# Interface chemistry of a minibinder designed against a DUF3888 protein

The target is a DUF3888 domain-containing protein from *Paenibacillus*.

Target sequence: MKKLVKYSLPIAFLVLASVTQALPTHAEPKENTVYKTTYATTENIFLDTIHPELNKFVLNKYGSLVPWADSNIVEIKRLVSPTKFTYQVKIIFKVFGEGGKDWGIDQITLNYDSHYHNKELKDPSLKPEIELVEYQHVIPIPK

Starting binder sequence: SFRELVQRFVATADEADGREIVRRAARDPDKRRWLDALGQSHPPFPLELLEKLLAVLSGEDGREARALIERLGYTIPN

Structure prediction before any mutation:
């Protein structure tokens, strides 16, 4: 039985690889004329998964397009109750004013619930819940 | 403003606006930092911008656009 489990890992890996290859082919846009390659971390992968919400929070705060960069997670707390697991995440980043000359530092505190501990774990359409807790101008963009 | 210039160019593909974006970003590191930050926060937007610059600018303007794109760390395939 345990030896069969060892050999089944390669089979599971092949099935997973096939599924991942068959999943959305949202490859790079077919424009394919301009691209950029950079190093990344697992922190970057997580920040990318919540990136649309981060952009919404920044846009709502400034009312217009404000480039932001160099984001870092500075704190993660796991909030545990009998019925819910939530992560409270603090993210700090630079925000750039008109023309890029002036910049500031903002911090977002948000609650993240992946629904991992939900009995509905088999529902692939269940999206993470993201709630803004606080948006702080740690160093405001100079006027 | 530079933001308004960039947004207008992406919306209209006006050649004169594209030329001005390239000129300002080539001369001014603040504009290049702004574009770099935009690529981090809004990755599709800088790609759309840069592709449109390549599409509408030719000759010397086109060569300057290519130089800017490479300076920003992007690769232009053959």
């Amino acid at each position: 039985m345990k030896k069969l489990v060892k050999y089944s890992l390669p089979i599971a890996f092949l099935v997973l690889a096939s599924v991942t290859q068959a999943l959305p082919t949202h490859a790079e846009p077919k424009e394919n004329t301009v691209y950029k390659t950079t190093y990344a971390t697992t922190e970057n992968i997580f920040l990318d998964t919540i990136h649309p919400e981060l952009n919404k929070f920044v846009l709502n705060k400034y009312g217009s397009l404000v480039p932001w960069a160099d984001s870092n997670i500075v704190e993660i707390k796991r909030l545990v109750s009998p019925t819910k697991f939530t992560y409270q995440v603090k993210i700090i980043f630079k925000v750039f004013g008109e023309g890029g000359k002036d910049w500031g530092i903002d911090q977002i505190t948000l609650n993240y619930d992946s629904h991992y501990h939900n009995k509905e774990l088999k529902d692939p359409s269940l999206k993470p819940e993201i709630e803004l807790v606080e948006y702080q101008h740690v160093i405001p963009i100079p006027k | 403003s530079f933001r308004e210039l960039v947004q207008r160019f992406v919306a209209t593909a006006d050649e004169a606006d594209g030329r001005e974006i390239v000129r300002r970003a080539a001369r001014d590191p603040d504009k290049r930092r702004w574009l770099d930050a935009l690529g981090q926060s809004h990755p599709p937007f800088p790609l759309e911008l840069l592709e449109k610059l390549l599409a509408v600018l030719s000759g010397e303007d086109g060569r300057e656009a290519r130089a800017l794109i490479e300076r920003l760390g992007y690769t232009i395939p053959n």

Every structure and binding outcome described here is computed rather than measured.

## 1. Q40H and E51K

The variant carrying Q40H and E51K is predicted to be affinity-reducing. In the starting binder, Q40 on helix 3 lies against target A69 and hydrogen-bonds to the backbone of target D70, while E51 on helix 4 bonds to the backbone of target V34. The variant cannot be placed reliably on the target, so the fate of these bonds is unknown. The starting sequence remains the working design, which changes only when a variant improves on it.

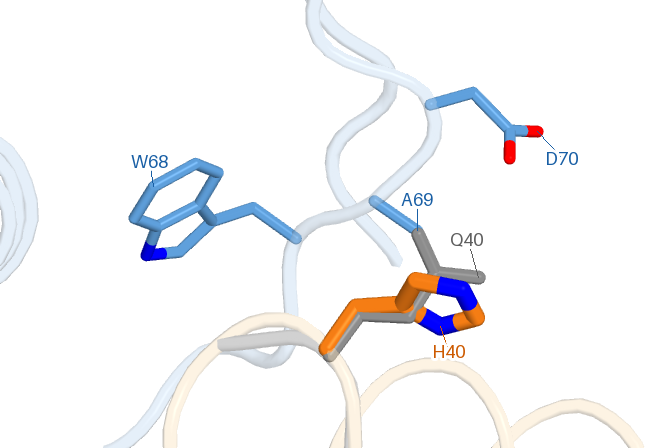
Q40H laid onto the earlier pose, with the old side chain gray, the new one orange and target W68, A69 and D70 blue. These views use one predicted model apiece and draw its polar contacts as dashes; some don't hold up in repeat predictions, and the text doesn't count them.

## 2. W34V and S41G

Following W34V and S41G, predicted affinity decreases sharply relative to the working design. Both edits fall on helix 3, where W34 covers target P67, G99 and G100, and S41 hydrogen-bonds to target H51, N55 and W68. No dependable complex emerges. Valine offers much less surface than tryptophan, and glycine removes a hydroxyl and can loosen a helix, so either could be responsible.

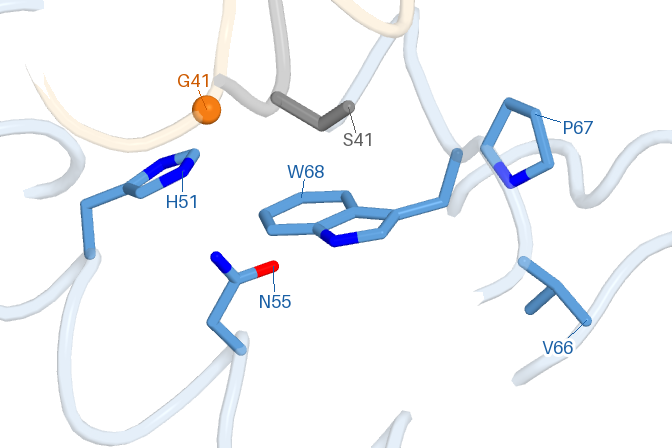
S41G with target H51, N55, V66, P67 and W68.

## 3. A37I and L72E

Should A37I and L72E be adopted, the target is expected to be held far more weakly. Binder A37 on helix 3 nestles against target P67 and F96, and the backbone of L72 on helix 5 bonds to target K36. The variant's placement is uncertain. Isoleucine may crowd a space suited to a methyl group, although its effect cannot be separated from that of the new charge.

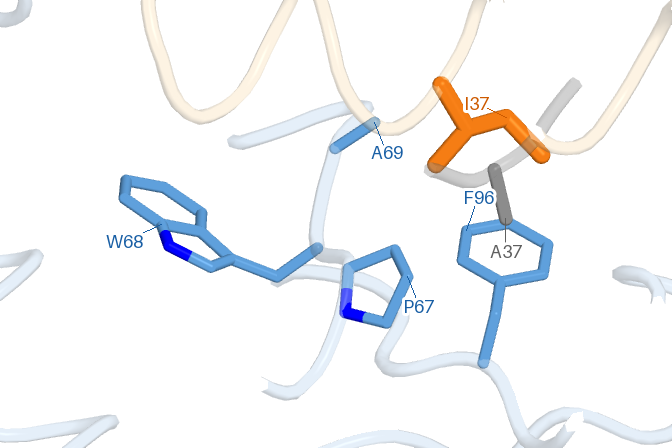
A37I with target P67, W68, A69 and F96.

## 4. Q40H

Alone, Q40H is classed by the prediction as affinity-reducing. Histidine keeps the contact with target A69, reaches target W68 and hydrogen-bonds to target S71. However, the bond to the target's D70 backbone disappears, as does the salt bridge between binder D36 and target K36. The ring's new contacts apparently fail to repay these losses.

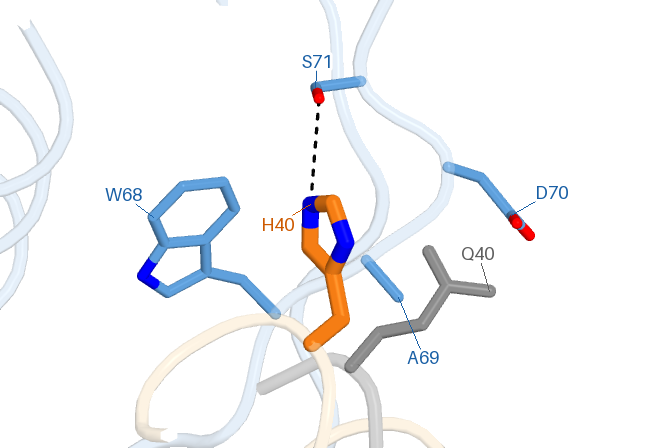
Q40H with target W68, A69, D70 and S71.

## 5. D30E

Computed affinity decreases following D30E. This helix 3 residue rests against target G100 and K101 before and after the edit, which keeps the charge and adds a methylene. Elsewhere, binder R3 loses touch with target L65, but the local contacts do not explain the decline.

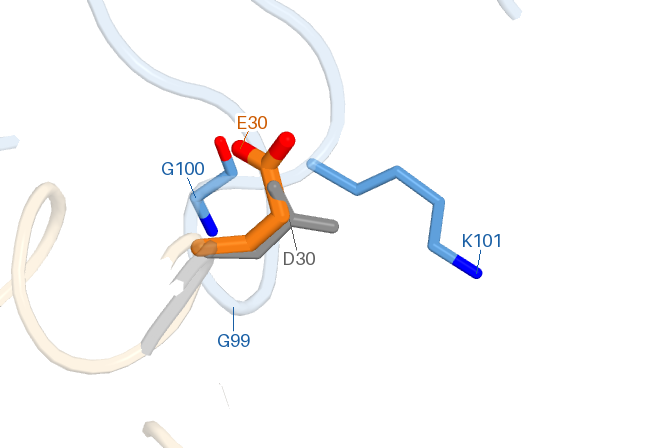
D30E with target G99, G100 and K101, the old binder laid onto the new pose.

## 6. D30Y and A37I

With D30Y and A37I in place, the target is predicted to be held much more weakly. Both enlarge helix 3 side chains, the first beside target G100 and K101 and the second beside target P67 and F96, and no reliable binding arrangement results. The recurrence of A37I in a large loss supports crowding as an explanation without isolating it.

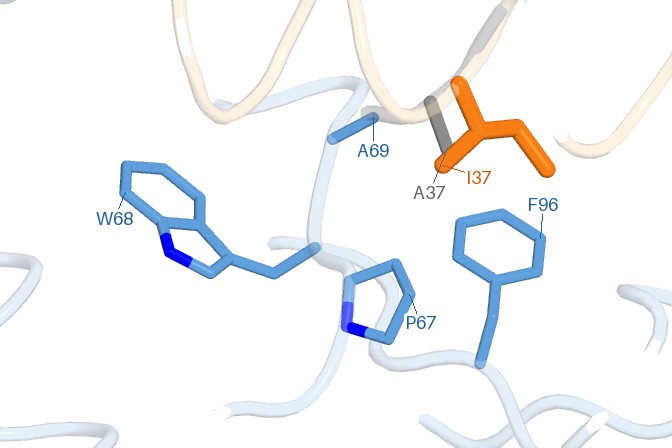
A37I beside target P67, W68, A69 and F96.

## 7. R3Q and K31L

The pair R3Q and K31L is predicted to be affinity-enhancing. On helix 1, R3 contacts target L65 and forms a salt bridge with target E98, whereas Q3 only grazes E98, against which binder S1 now settles. On helix 3, leucine preserves lysine's contact with target G99.

The salt bridge therefore seems dispensable. Removing positive charge near target K101 may help, but neither edit can be credited alone. Both enter the working design.

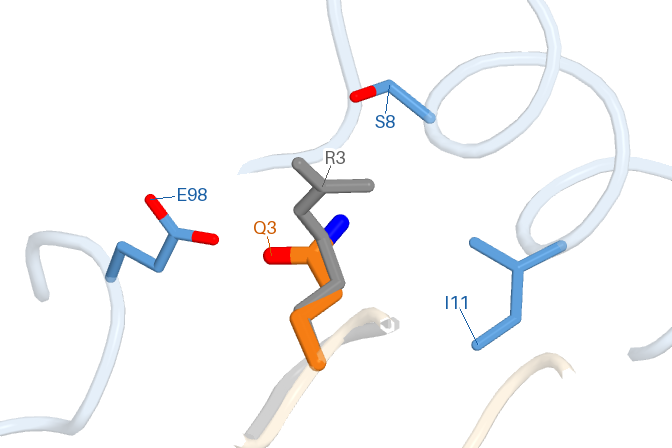
R3Q with target S8, I11 and E98, the old binder laid onto the new pose.

## 8. G73W

Following G73W, modelled affinity decreases against the new working design. The binder's loop glycine brushes target Y35 and K36, whereas tryptophan finds no lasting partner and the binder shifts. Binder P43 gains contact with target H51, but the D36 salt bridge breaks, and binder S41 and L47 part from target P67 and V34, respectively. The loop may need glycine's small size or flexibility.

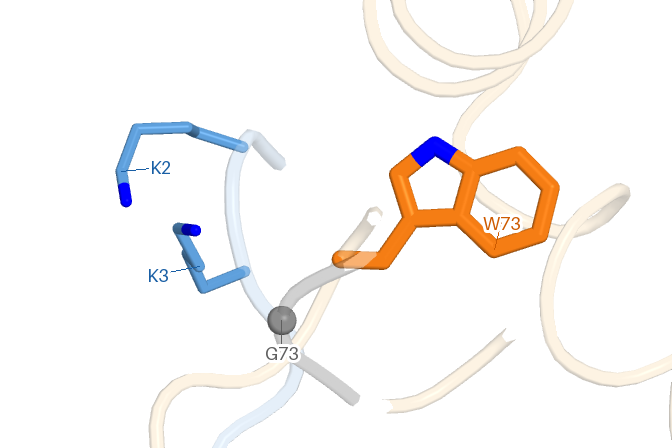
G73W with target K2 and K3, the old binder laid onto the new pose.

## 9. L47I

Should L47I be adopted, the target is expected to be held about as tightly. Leucine on helix 4 leans on target V34, which isoleucine scarcely reaches, and binder S41 loses contact with target P67. Neither contact appears decisive, and the edit is not carried forward.

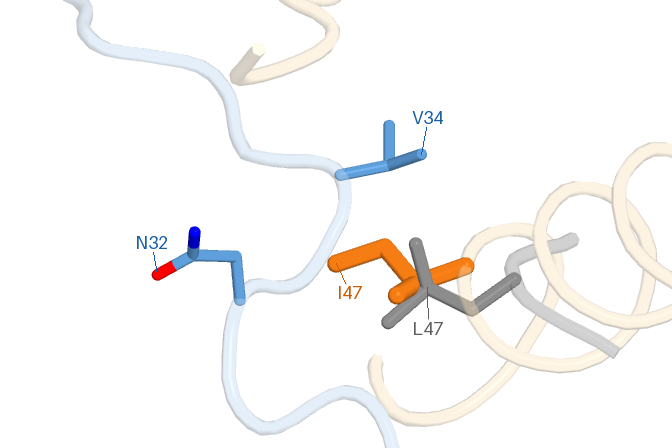
L47I with target N32 and V34.

## 10. D30P

The predicted classification of D30P is roughly affinity-neutral. Proline meets target G100 and K101 as aspartate does, suggesting that negative charge is unnecessary here. Its location near the start of helix 3 may explain why the ring is tolerated. The working design keeps D30.

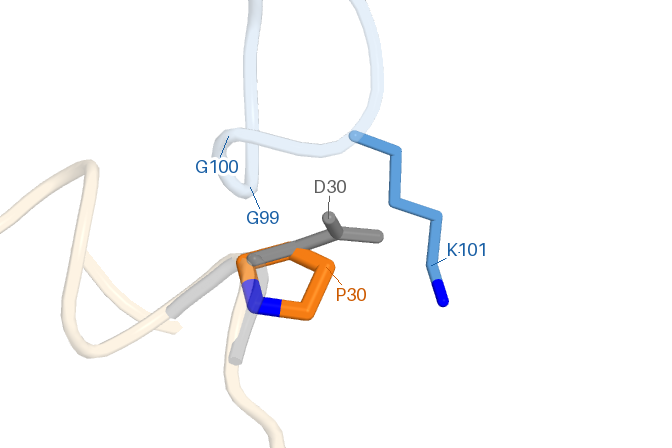
D30P with target G99, G100 and K101.

## 11. D30E and L47F

Predicted affinity is broadly maintained following D30E and L47F. Binder E30 retains target K101 but loses G100. Binder F47 extends from target V34 to Y35, while binder Y74 loses its own contact with that tyrosine. Phenylalanine might offset the earlier cost of D30E, although the working design has since changed. Neither edit is kept.

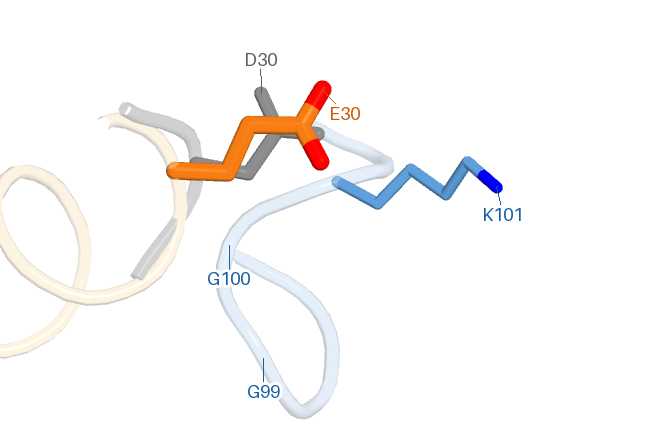
D30E beside target G99, G100 and K101.

## 12. W34M and P44V

If W34M and P44V are introduced, the target is predicted to be held far more weakly. Methionine still reaches target G99 and G100 but loses P67, and binder S1, L38 and S41 also give up packing contacts. Position 44 on helix 4 has no persistent partner before or after. The likelier cause is thus loss of the indole, whose broad face suits a proline ring and exposed glycine backbone.

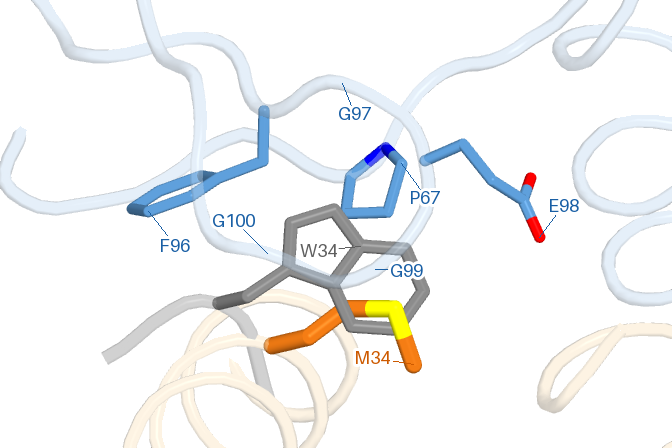
W34M with target P67 and F96 through G100.

## 13. Q40L

Q40L is computed to be strongly affinity-reducing. In the working design, glutamine touches target A69 and hydrogen-bonds to both the backbone and side chain of target D70. Leucine's side chain cannot form such bonds, and the variant has no trustworthy placement. Together with Q40H, this suggests that the site needs glutamine's particular reach and polarity.

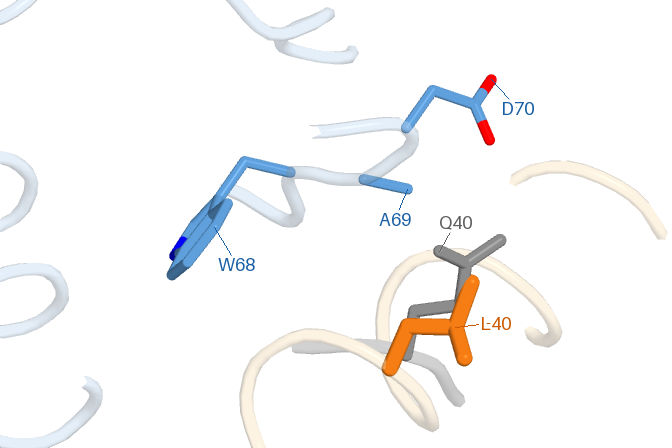
Q40L with target W68, A69 and D70.

## 14. A37Y and H42R

Following A37Y and H42R, predicted affinity falls steeply. Binder A37 faces target P67 and F96, and H42, in the loop after helix 3, lies against target N55 and L65. The new complex is too uncertain to interpret. Another large residue at position 37 fits the crowding explanation, but arginine's length and charge could also contribute.

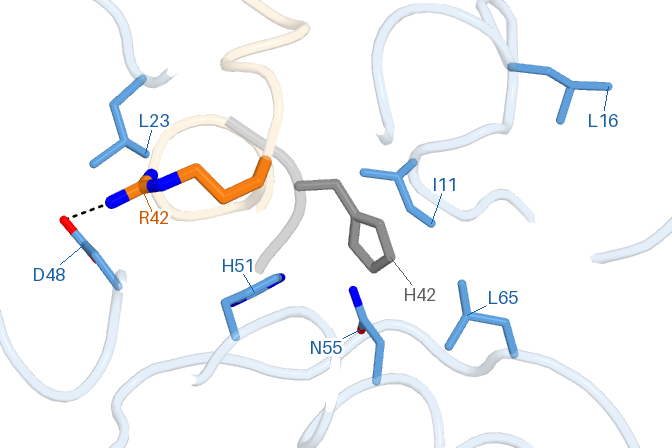
H42R with surrounding target residues, including H51, N55 and L65.

## 15. W34Q and F45E

Should W34Q and F45E be adopted, a much weaker hold on the target is expected. W34Q removes the aromatic cover from target P67, G99 and G100, and no convincing arrangement is found. Binder F45 on helix 4 has no stable target contact, so any harm from glutamate there might act through the binder's own fold.

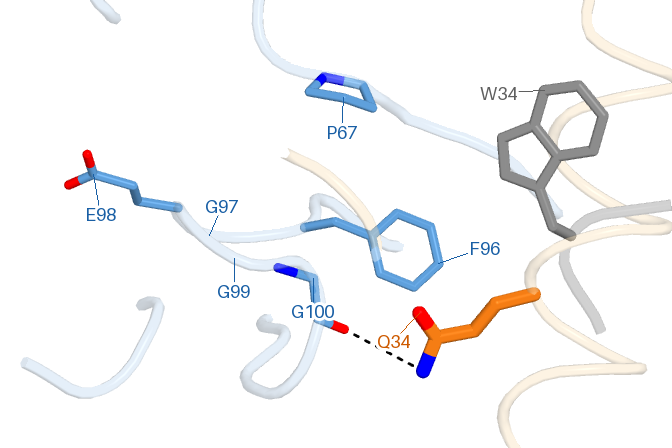
W34Q with target P67 and F96 through G100.

## 16. D30L and H42I

The variant with D30L and H42I is predicted to be strongly affinity-reducing. Binder L30 keeps target K101 but loses G100, and binder I42 keeps target L65 but loses N55. The binder moves, and its Q40 backbone gains a bond to target H51. Meanwhile binder L38 leaves target L65, and binder S41 loses target P67 and its bond to the target's W68 backbone.

Because position 30 tolerates proline, disruption by the branched, nonpolar isoleucine is plausible, though unproven.

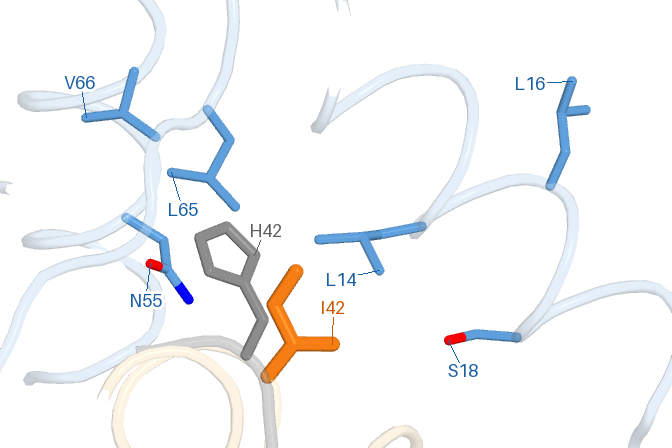
H42I with surrounding target residues, including N55, L65 and V66.

## 17. I21V and P44V

Computed affinity increases following I21V and P44V. Position 21 on helix 2 makes no sustained target contact in either form, whereas V44 gains a nonpolar contact with target L14 that proline lacks. This may help, but the contact is absent when P44V accompanies W34M, and an internal effect of I21V remains possible. Both edits join the working design.

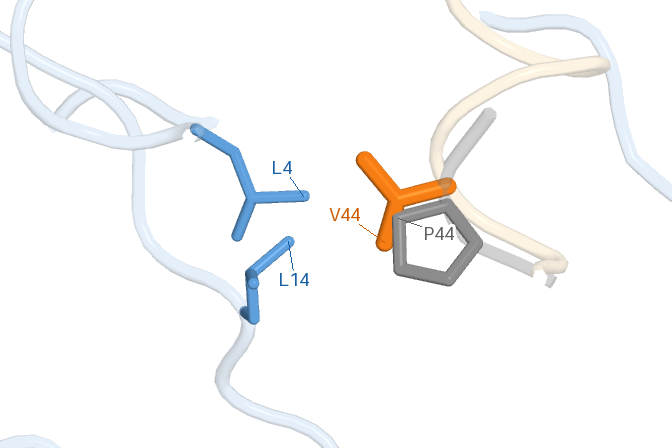
P44V with target L4 and L14, the old binder laid onto the new pose.

## 18. Q3S and V44F

With Q3S and V44F, the target is expected to be held more weakly. Position 3 exchanges a glancing contact with target L65 for a backbone hydrogen bond to target E98, and binder R33 reaches target F96. Phenylalanine, however, loses valine's contact with target L14, which may outweigh those gains. Q3 and V44 are retained.

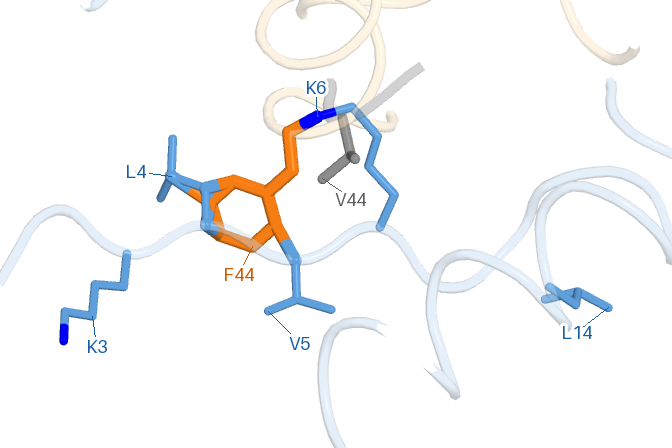
V44F with target K3 through K6 and L14.

## 19. P46F

P46F is predicted to be affinity-enhancing and is carried forward. Neither residue at this helix 4 position engages the target consistently. Elsewhere, binder Q3 settles against target L65, and binder E51 loses its packing with target V34. The contacts do not clearly explain the gain, which may reflect a change in the helix or its internal packing.

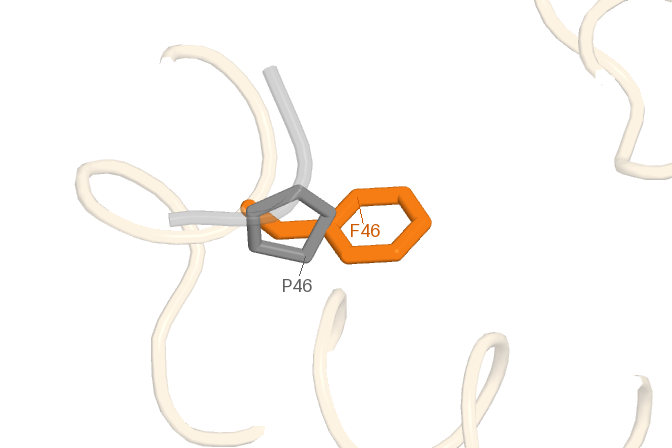
P46F, with no target residue close enough to be drawn.

## The final design and the target's preferences

The best design combines R3Q, I21V, K31L, P44V and P46F. It is predicted to bind far better than the starting design, and its interface is modelled with confidence.

Final binder sequence: SFQELVQRFVATADEADGREVVRRAARDPDLRRWLDALGQSHPVFFLELLEKLLAVLSGEDGREARALIERLGYTIPN

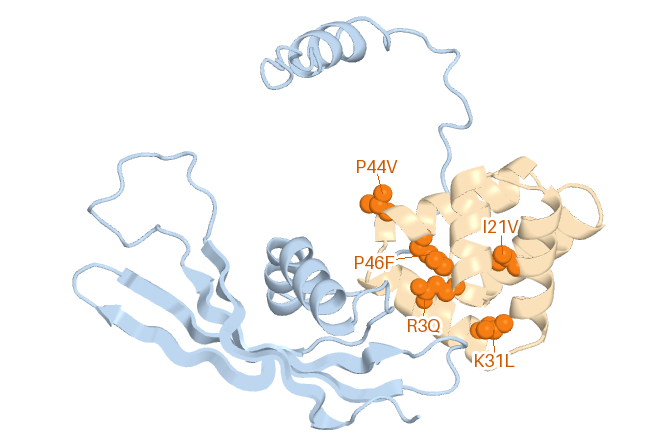
The final complex, with the target pale blue, the binder pale orange and side chains that differ from the start as orange spheres.

The predictions favor an interface centred on binder helix 3, set against the target's L65–D70 and F96–K101 segments. Its nonpolar face presents a broad aromatic W34, a small A37 and an aliphatic L38 around target P67. Its polar end uses Q40 to bond with target D70, S41 to bond with target H51, N55 and W68, and the adjoining H42 to meet target N55 and L65. Single edits support the preference for Q40, whereas those at positions 34, 37, 41 and 42 are inferred from paired edits, and L38 is untested.

A second patch joins binder L72, Y74, T75 and P77 to the target's N32–K36 loop, reinforced by the salt bridge from binder D36 to target K36. Here the predictions favor glycine over tryptophan at binder position 73.

The favored changes lie at the margins or away from the interface: uncharged Q3 with L31, valine at both 21 and 44, and phenylalanine at 46. Binder positions 30 and 47 accept some substitutions without predicted benefit. The predictions weigh against variants that remove the ring at 34, enlarge 37, replace the amide at 40 or disturb S41 and H42.